# Mutating an antibody Fv against the RimM PRC barrel

The target was the PRC barrel domain of ribosome maturation factor RimM from Carboxydothermus hydrogenoformans.

Target sequence: ENEFYLFQLKGLTVYDLNYQKIGVVRTVLKNPANDLLVIDTIHDKELLLPFIKVFVKEVNLPEGFIKVELLPGM

Starting Fv: VH: QVQLVQSGAEVQKPGASVKVSCKASGYTFSLHEINWVRQATGQGLEWMGWMGPNPSVTGYAQKFQGRVTLTRNTSISTAYMELTSLRSEDTAVYYCATENPGGRNNYGAFGYWGQGTLVTVSS VL: DIQLTQSPSSLSASVGDSVTITCRASQGISKYFAWYQQRPGKVPEVLIYAVSSLQSGVPSRFSGSGSGTDFTLTISSLQPEDVATYYCQKTYNNISTFGQGTRLEIK

Computed backbone of the complex, before any changes:
């Protein structure tokens, strides 16, 4: 289905819905509730993002990216 | 295999414009960014700008803002860099470059480069 | 805009030496930092990305390190083919910037 291995998500480019770069997935933290994407943002900060459909709108492993929609202020 | 092939050398007069092309192959051109870098003879690398997969998403070095325009034609997998109001100090080799399309993100490093296009500006 | 200043501007070393090139940024950088090699007459090639990650196909004698504003490229056991100019780069963050370059010669 939509299950992904940790190594498949590491190194993916993170875009918003307009293909503006947000960052790169550095790693994934396993969590019983939700796995968390650890994103190195282009502003030299860290973003922890739950790997759920509220935020993650597309995963494109062949092209090496994910598209996300962040809430205001995130 | 990713390949970027650029148009041939140009000679221009001061005040003119130049448009360098960069034809991509070996990856899905429309889903990846393109960068432009120049290098005057014996000098360092100078980043000029980039265009994302969305052609409305661009960034330009402050030095070139207003003189450089980046465009692309996805139907022929070709990117373009146009530089206007040329001066003698614009004499340089111009490169297109892309990150690591289809692979792991390399944090914005330019993994693939075109062969370069020499633009000479002289009276 | 972030400025990158490399040191030294040039250096000369012998085959087998270990050399170090530094790059200082005007602002802090986390992971969006790379090193390039440009051999005479060739296009630039990435050596190190994300501060310390070795690009595929690059010999392990090249290594990168650093944090904050200070970054280092180290070449151990220098080889004749390492004659080149080396550049650091701040990637992403709306714009990108290269250092001025360090020319390495073999004496």
């Amino acid at each position: 289905e939509n299950e992904f291995y940790l190594f498949q998500l590491k190194g993916l480019t993170v875009y918003d819905l307009n293909y503006q770069k947000i960052g790169v997935v550095r790693t994934v933290l396993k969590n019983p509730a939700n796995d968390l994407l650890v994103i190195d943002t282009i502003h030299d900060k860290e973003l922890l993002l739950p790997f759920i459909k509220v935020f993650v709108k597309e995963v494109n492993l062949p092209e090496g990216f994910i598209k996300v929609e962040l809430l205001p202020g995130m | 295999q990713v390949q970027l092939v650029q148009s041939g050398a140009e000679v221009q007069k001061p005040g003119a414009s130049v448009k360098v092309s960069c034809k991509a192959s070996g990856y899905t051109f429309s889903l990846h960014e393109i960068n432009w870098v120049r290098q005057a003879t014996g000098q360092g690398l100078e980043w000029m700008g980039w265009m994302g997969p969305n052609p409305s998403v661009t960034g330009y070095a402050q030095k070139f803002q207003g003189r450089v325009t980046l465009t692309r034609n996805t139907s022929i997998s070709t990117a373009y860099m146009e530089l206007t109001s040329l001066r003698s100090e614009d004499t340089a080799v111009y490169y297109c470059a892309t990150e690591n399309p289809g692979g792991r993100n390399n944090y914005g490093a330019f993994g693939y480069w075109g062969q370069g296009t020499l633009v000479t500006v002289s009276s | 805009d972030i400025q990158l200043t490399q040191s030294p501007s040039s250096l000369s070393a012998s085959v087998g030496d270990s050399v170090t090139i530094t790059c200082r940024a005007s602002q802090g950088i986390s992971k969006y930092f790379a090193w390039y090699q440009q051999r005479p007459g060739k296009v630039p090639e990435v050596l190190i990305y994300a501060v310390s990650s070795l690009q595929s196909g690059v010999p392990s004698r090249f290594s990168g390190s650093g944090s904050g504003t200070d970054f280092t490229l180290t070449i151990s056991s220098l080889q004749p083919e390492d004659v080149a100019t080396y550049y650091c780069q701040k990637t992403y963050n709306n714009i990108s910037t290269f250092g001025q370059g360090t020319r390495l010669e073999i004496k």

Nothing was tested at the bench: all structures and binding effects were model predictions. HC and LC mark the antibody's heavy and light chains, each numbered sequentially; unprefixed residues are the target's.

At the start, CDR-H1 rested on helical E63, and CDR-H2 on the N18–Q20 loop. CDR-H3 met G11, T13, V24 and D40 on the strands, with HC E99 salt-bridged to K21. The light chain covered V24 and D40–D44. Each step mutated the template, the best design so far.

## 1. HC P53L and LC N93S

HC P53 packed on Y19, and LC N93 grazed I42. One would expect this variant to bind about as tightly as the template. The leucine added Y15 and the serine met K21, but HC N105 lost its backbone bond to G11, perhaps offsetting the gains.

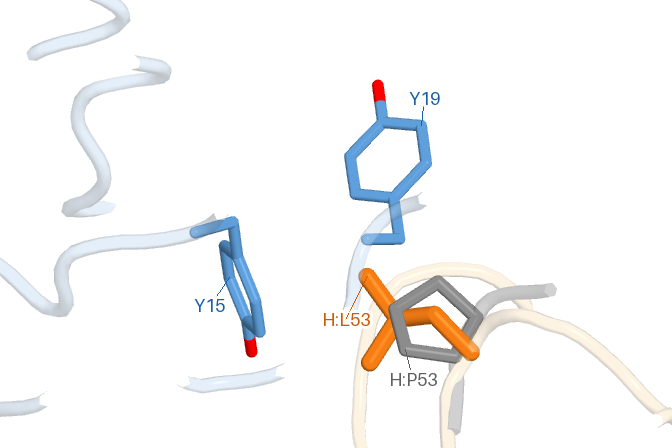
HC P53L beside Y15 and Y19, with the old side chain gray, the new orange and target residues blue. Dashes in these pictures mark polar contacts in a single prediction; the description keeps to bonds found in a majority of the models.

## 2. HC Y107R and LC K90H

HC Y107 packed on V24 and hydrogen-bonded to D40; LC K90 salt-bridged to D44. So, against the template, the variant was predicted to bind more weakly. The arginine paired with D40, but the histidine made no lasting contact and HC N105 slipped off T13 and V24, losses that may have outweighed it.

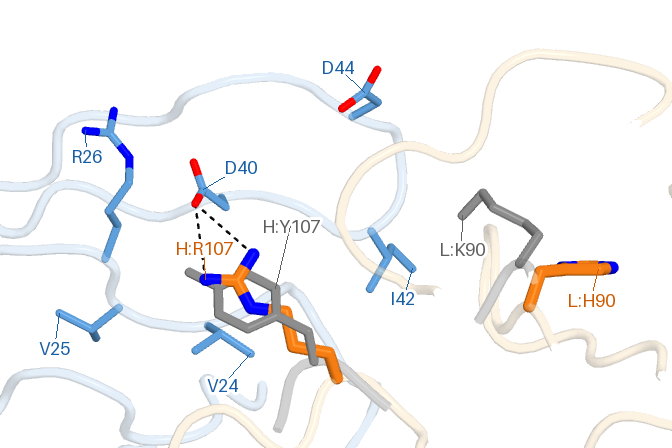
HC Y107R and LC K90H with V24, R26, D40 and D44.

## 3. HC N54I and HC Y107R

HC N54 bonded to the N18 backbone and touched Y19, while HC Y107 lay on V24 and D40. The prediction: a far worse binder. No reliable pose emerged. HC Y107R had docked in step 2, casting suspicion on the isoleucine, whose side chain cannot hydrogen-bond.

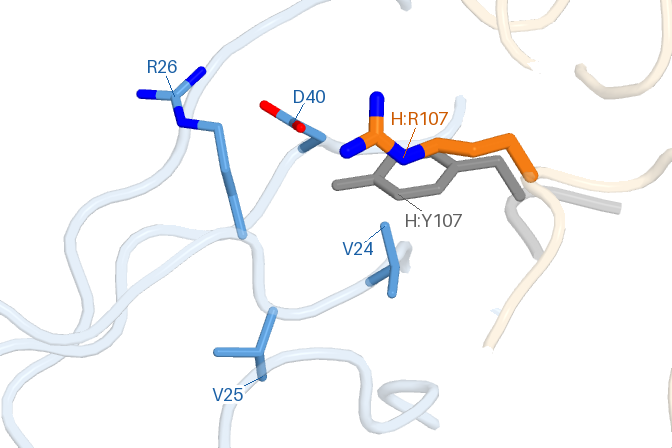
HC Y107R near V24, R26 and D40.

## 4. HC N54H and LC Y32Q

HC N54 held the N18 backbone; LC Y32 covered V24 and D40–I42, with hydrogen bonds to the target backbone. After these mutations, the Fv was predicted to bind more loosely. The histidine only brushed N18. The glutamine found backbone bonds at T41 and I42 but left V24, suggesting that polar contacts could not replace a ring.

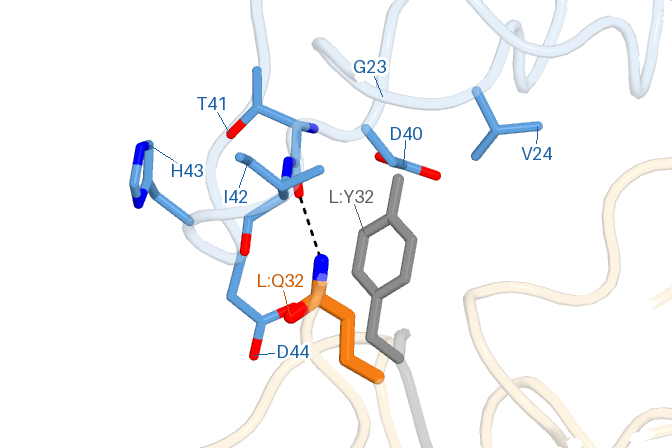
LC Y32Q among V24, T41, I42 and D44.

## 5. HC G102H and LC Y92F

HC G102 skimmed P62 and E63, and LC Y92 packed on I42. One would expect binding comparable to the template's. The histidine found no stable partner. The phenylalanine kept I42 and added K21, so the hydroxyl seemed dispensable.

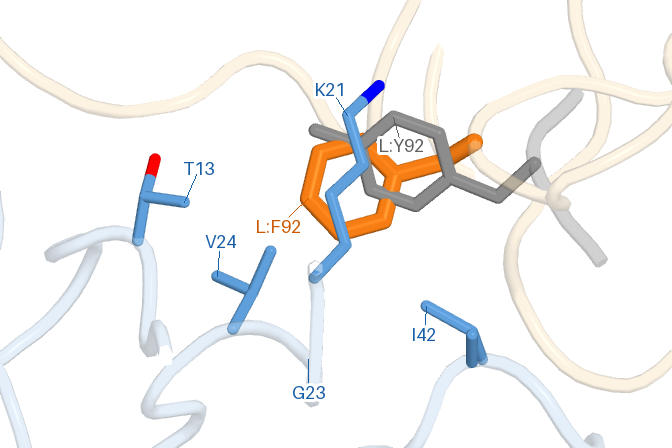
LC Y92F beside K21 and I42.

## 6. HC L31D and LC Y32E

HC L31 leaned on E63, and LC Y32 on V24 and D40–I42. Versus the template, then, predicted binding was much weaker. The complex could not be placed with confidence. Both mutations introduced carboxylates near acidic target residues, making repulsion plausible.

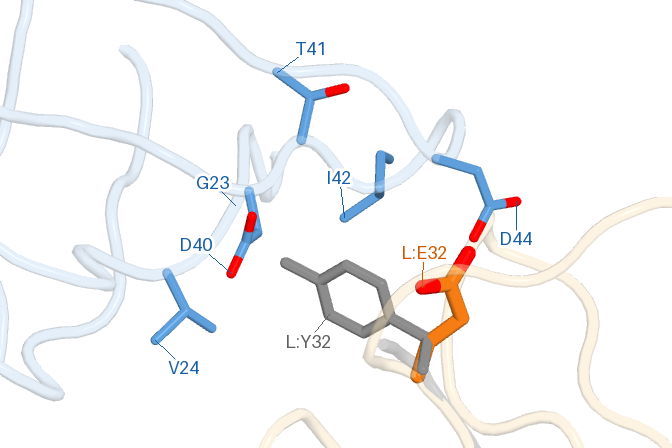
LC Y32E, laid onto the earlier design's pose, near V24, D40 and D44.

## 7. LC Y32E and LC N93V

LC Y32 spanned V24 and D40–I42, while LC N93 scarcely reached I42. The modelled result: a much worse binder. The valine packed on H43, but the glutamate only grazed I42 and D44. Losing the ring's broad contact probably dominated.

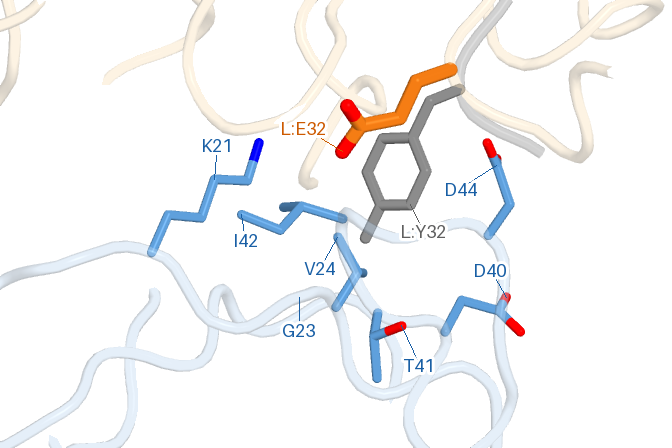
LC Y32E facing V24, D40, I42 and D44.

## 8. HC V57N and LC Y32W

HC V57 packed on Q20, and LC Y32 on V24 and D40–I42. After these mutations, the Fv was predicted to bind tighter, and both were carried forward. The asparagine stayed on Q20. The tryptophan covered G23, V24, T41, I42 and D44 and bonded to the T41 backbone, while HC L31 and HC P53 gained Y15. The larger ring was a plausible cause, though not isolated.

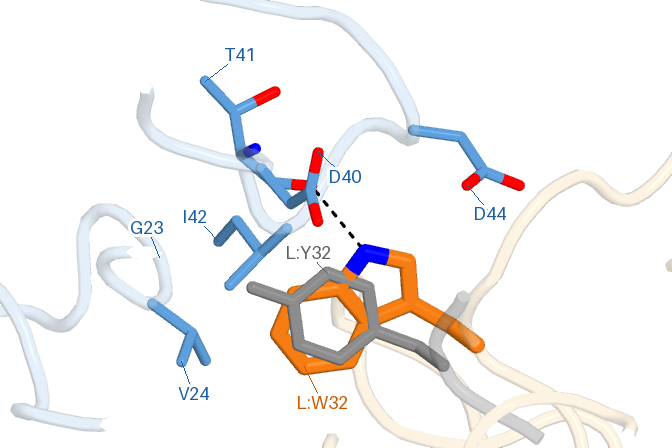
LC Y32W against G23, V24, T41, I42 and D44.

## 9. HC H32R and HC N54F

HC H32 now hardly met E63, and HC N54 still bonded to the N18 backbone. One would expect weaker binding than the template's. The arginine bonded to Y15 and the E63 backbone, but the phenylalanine merely packed on N18. HC P53 left Y15 and HC N57 left Q20, suggesting a disturbed CDR-H2.

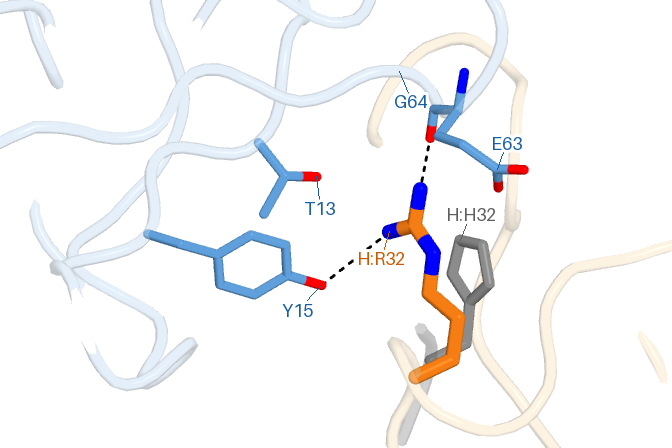
HC H32R near Y15 and E63.

## 10. HC P53F and HC Y107E

HC P53 sat against Y15 and Y19, and HC Y107 against V24 and D40. So the variant, versus the template, was computed to bind far more weakly. With no dependable pose, contacts offered no explanation; crowding in CDR-H2 and repulsion from D40 were both possible.

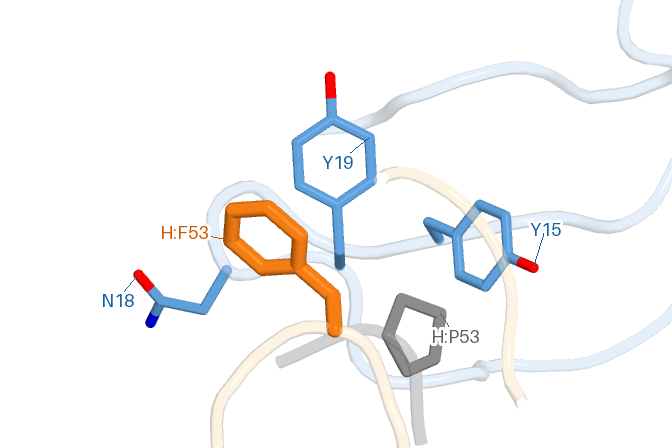
HC P53F beside Y15, N18 and Y19.

## 11. HC Y107E and LC I29T

HC Y107 hydrogen-bonded to D40, and LC I29 lay at the edge of D44. The prediction: essentially no change in binding. The glutamate kept V24 despite sitting near acidic D40, and the threonine bonded to D44, perhaps compensating. This tolerance pointed toward HC P53F as the trouble in step 10.

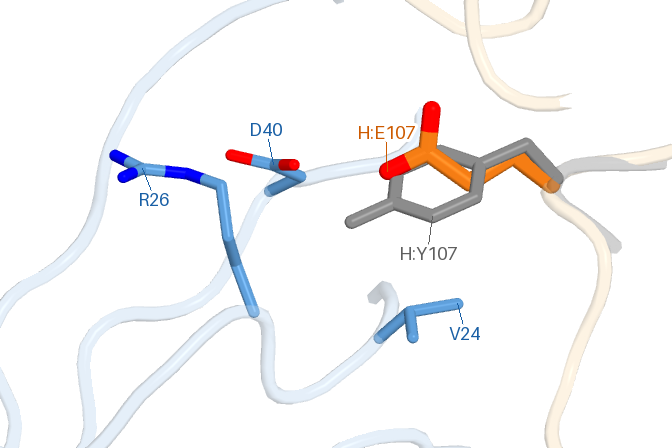
HC Y107E with V24, R26 and D40.

## 12. HC L31I and HC P53V

HC L31 touched Y19 and E63, its backbone bonded to Y15; HC P53 touched both tyrosines. After these mutations, the Fv was expected to bind about as before. The isoleucine traded E63 for F65, and the valine kept only Y19. Similar hydrophobic side chains apparently sufficed, even with the HC N54 bond to N18 gone.

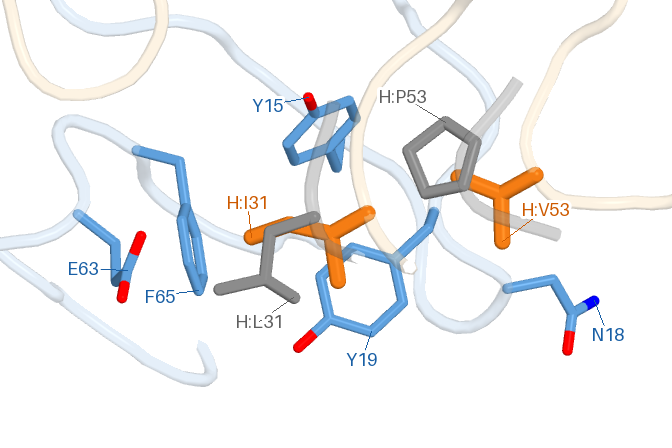
HC L31I and HC P53V with Y15, Y19, E63 and F65.

## 13. HC P53R and LC W32E

HC P53 packed on Y15 and Y19; LC W32 stretched from G23 to D44. One would expect much weaker binding than the template's. The arginine kept both tyrosines and added F65, but the glutamate lost the ring's packing and sat near D44's negative charge, probably the main cost.

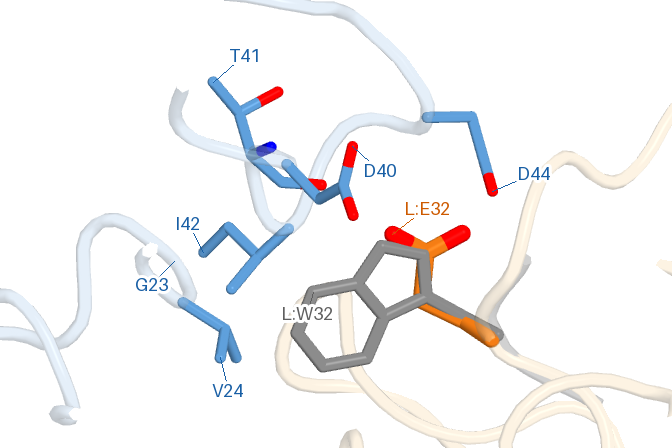
LC W32E near V24, I42 and D44.

## 14. HC T28E and HC L31R

HC T28 hydrogen-bonded to E63, and HC L31 met Y15, Y19 and E63. Against the template, then, the variant was predicted to bind less tightly. The arginine paired with E58 and bonded to Y19, but the Y15 bond disappeared. The glutamate crowded E63 with like charge, which may also have hurt.

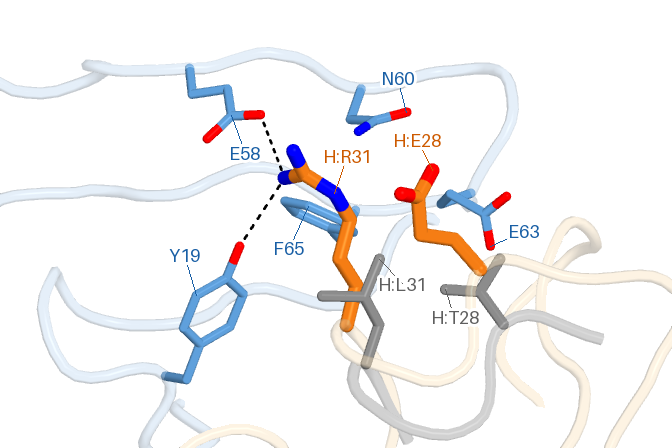
HC T28E and HC L31R with Y19, E58, E63 and F65.

## 15. HC R104T and HC N105L

HC R104 brushed K10 and G11; HC N105 bonded to G11 and T13 and packed on V24. The computed outcome: a far worse binder. The threonine remained peripheral, while the leucine packed on G11 and V24 without either hydrogen bond. This site seemed to need a polar partner.

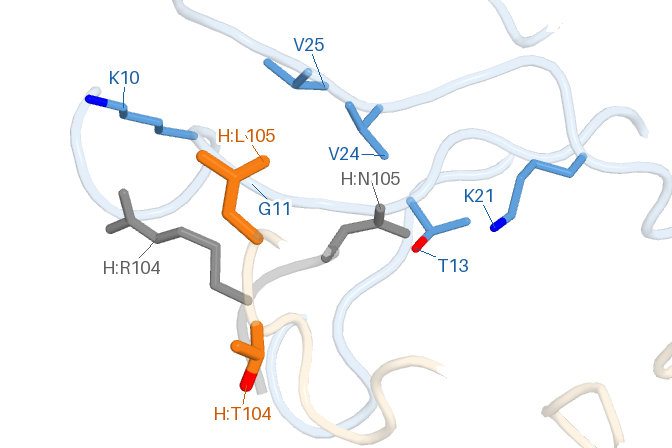
HC R104T and HC N105L with K10, G11, T13 and V24.

## 16. HC L31I and HC N105R

HC L31 met Y15, Y19 and E63, and HC N105 met G11, T13 and V24. After these mutations, the Fv was predicted to bind more loosely. The isoleucine added F65 but lost Y15; the arginine kept only the G11 backbone bond. Since HC L31I was tolerated in step 12, the long, positive arginine was the likelier cause.

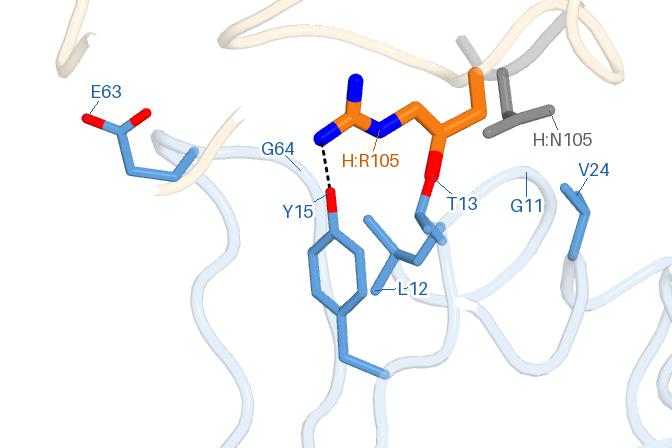
HC N105R near G11, T13 and V24.

## 17. HC L31F and HC N105D

HC L31 lay by Y15, Y19 and E63, while HC N105 engaged G11, T13 and V24. One would expect this variant to bind more tightly than the template, which it replaced. Both residues kept their predecessors' contacts. The phenylalanine added F65, and the aspartate added T13 packing and a salt bridge to K21. Either could have contributed.

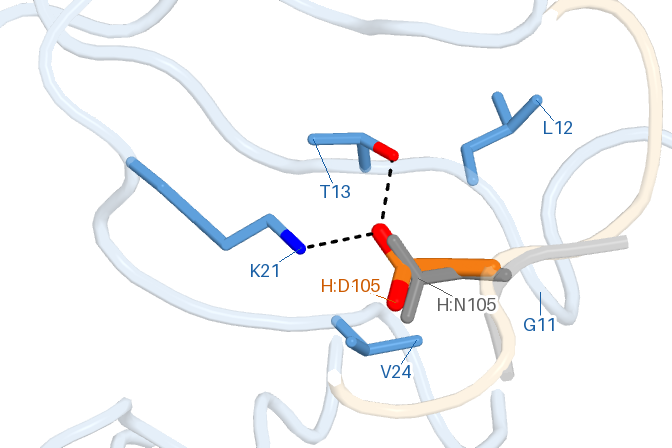
HC N105D with G11, T13, K21 and V24.

## 18. HC D105N and LC W32F

HC D105 paired with K21, and LC W32 packed broadly and bonded to the T41 backbone. So, versus the template, predicted binding was weaker. The asparagine lost the salt bridge. The phenylalanine, smaller and lacking the indole NH, gained D40 but lost K21, G23, D44 and the T41 bond. Both losses plausibly mattered.

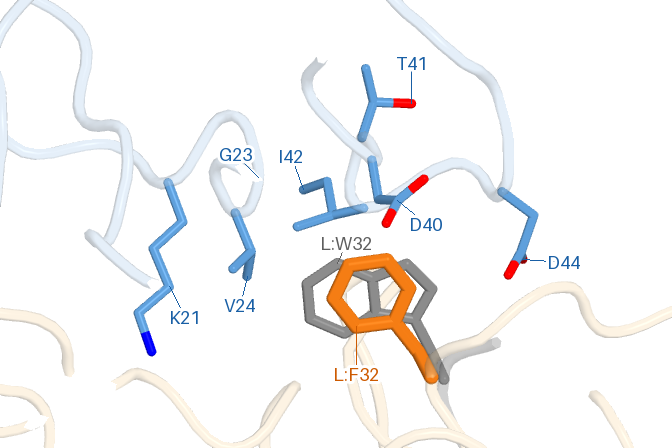
LC W32F among K21, V24, T41, I42 and D44.

## What this target wants

The best design came from step 17 and carried HC L31F, HC V57N, HC N105D and LC Y32W. It was predicted to bind far better than the starting Fv, with a confidently modelled interface.

Final Fv: VH: QVQLVQSGAEVQKPGASVKVSCKASGYTFSFHEINWVRQATGQGLEWMGWMGPNPSNTGYAQKFQGRVTLTRNTSISTAYMELTSLRSEDTAVYYCATENPGGRDNYGAFGYWGQGTLVTVSS VL: DIQLTQSPSSLSASVGDSVTITCRASQGISKWFAWYQQRPGKVPEVLIYAVSSLQSGVPSRFSGSGSGTDFTLTISSLQPEDVATYYCQKTYNNISTFGQGTRLEIK

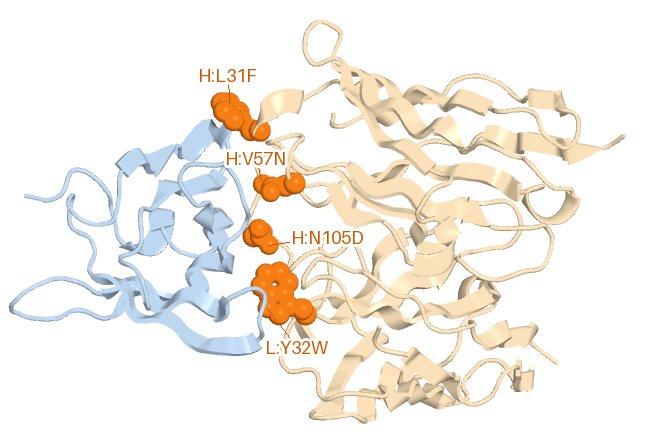
The final complex, target pale blue and Fv pale orange, with side chains changed from the start as orange spheres.

Mutations came in pairs, so individual preferences remain inferences. The predictions favored a large aromatic at LC 32, best tryptophan, over G23, V24, T41 and I42. At HC 105 they favored a short polar residue, best aspartate, bonding to G11 and T13 and pairing with K21. At HC 31 they favored a hydrophobe, best phenylalanine, against Y19 and F65. Supporting these were a compact hydrophobe at HC 53, asparagine at HC 54 by N18, and threonine at HC 28 by E63.

The predictions disfavored glutamate or glutamine at LC 32, leucine or arginine at HC 105, charge at HC 31, and bulkier residues at HC 53 and HC 54 such as phenylalanine. New salt bridges did not rescue variants that gave up established packing or hydrogen bonds at these main sites.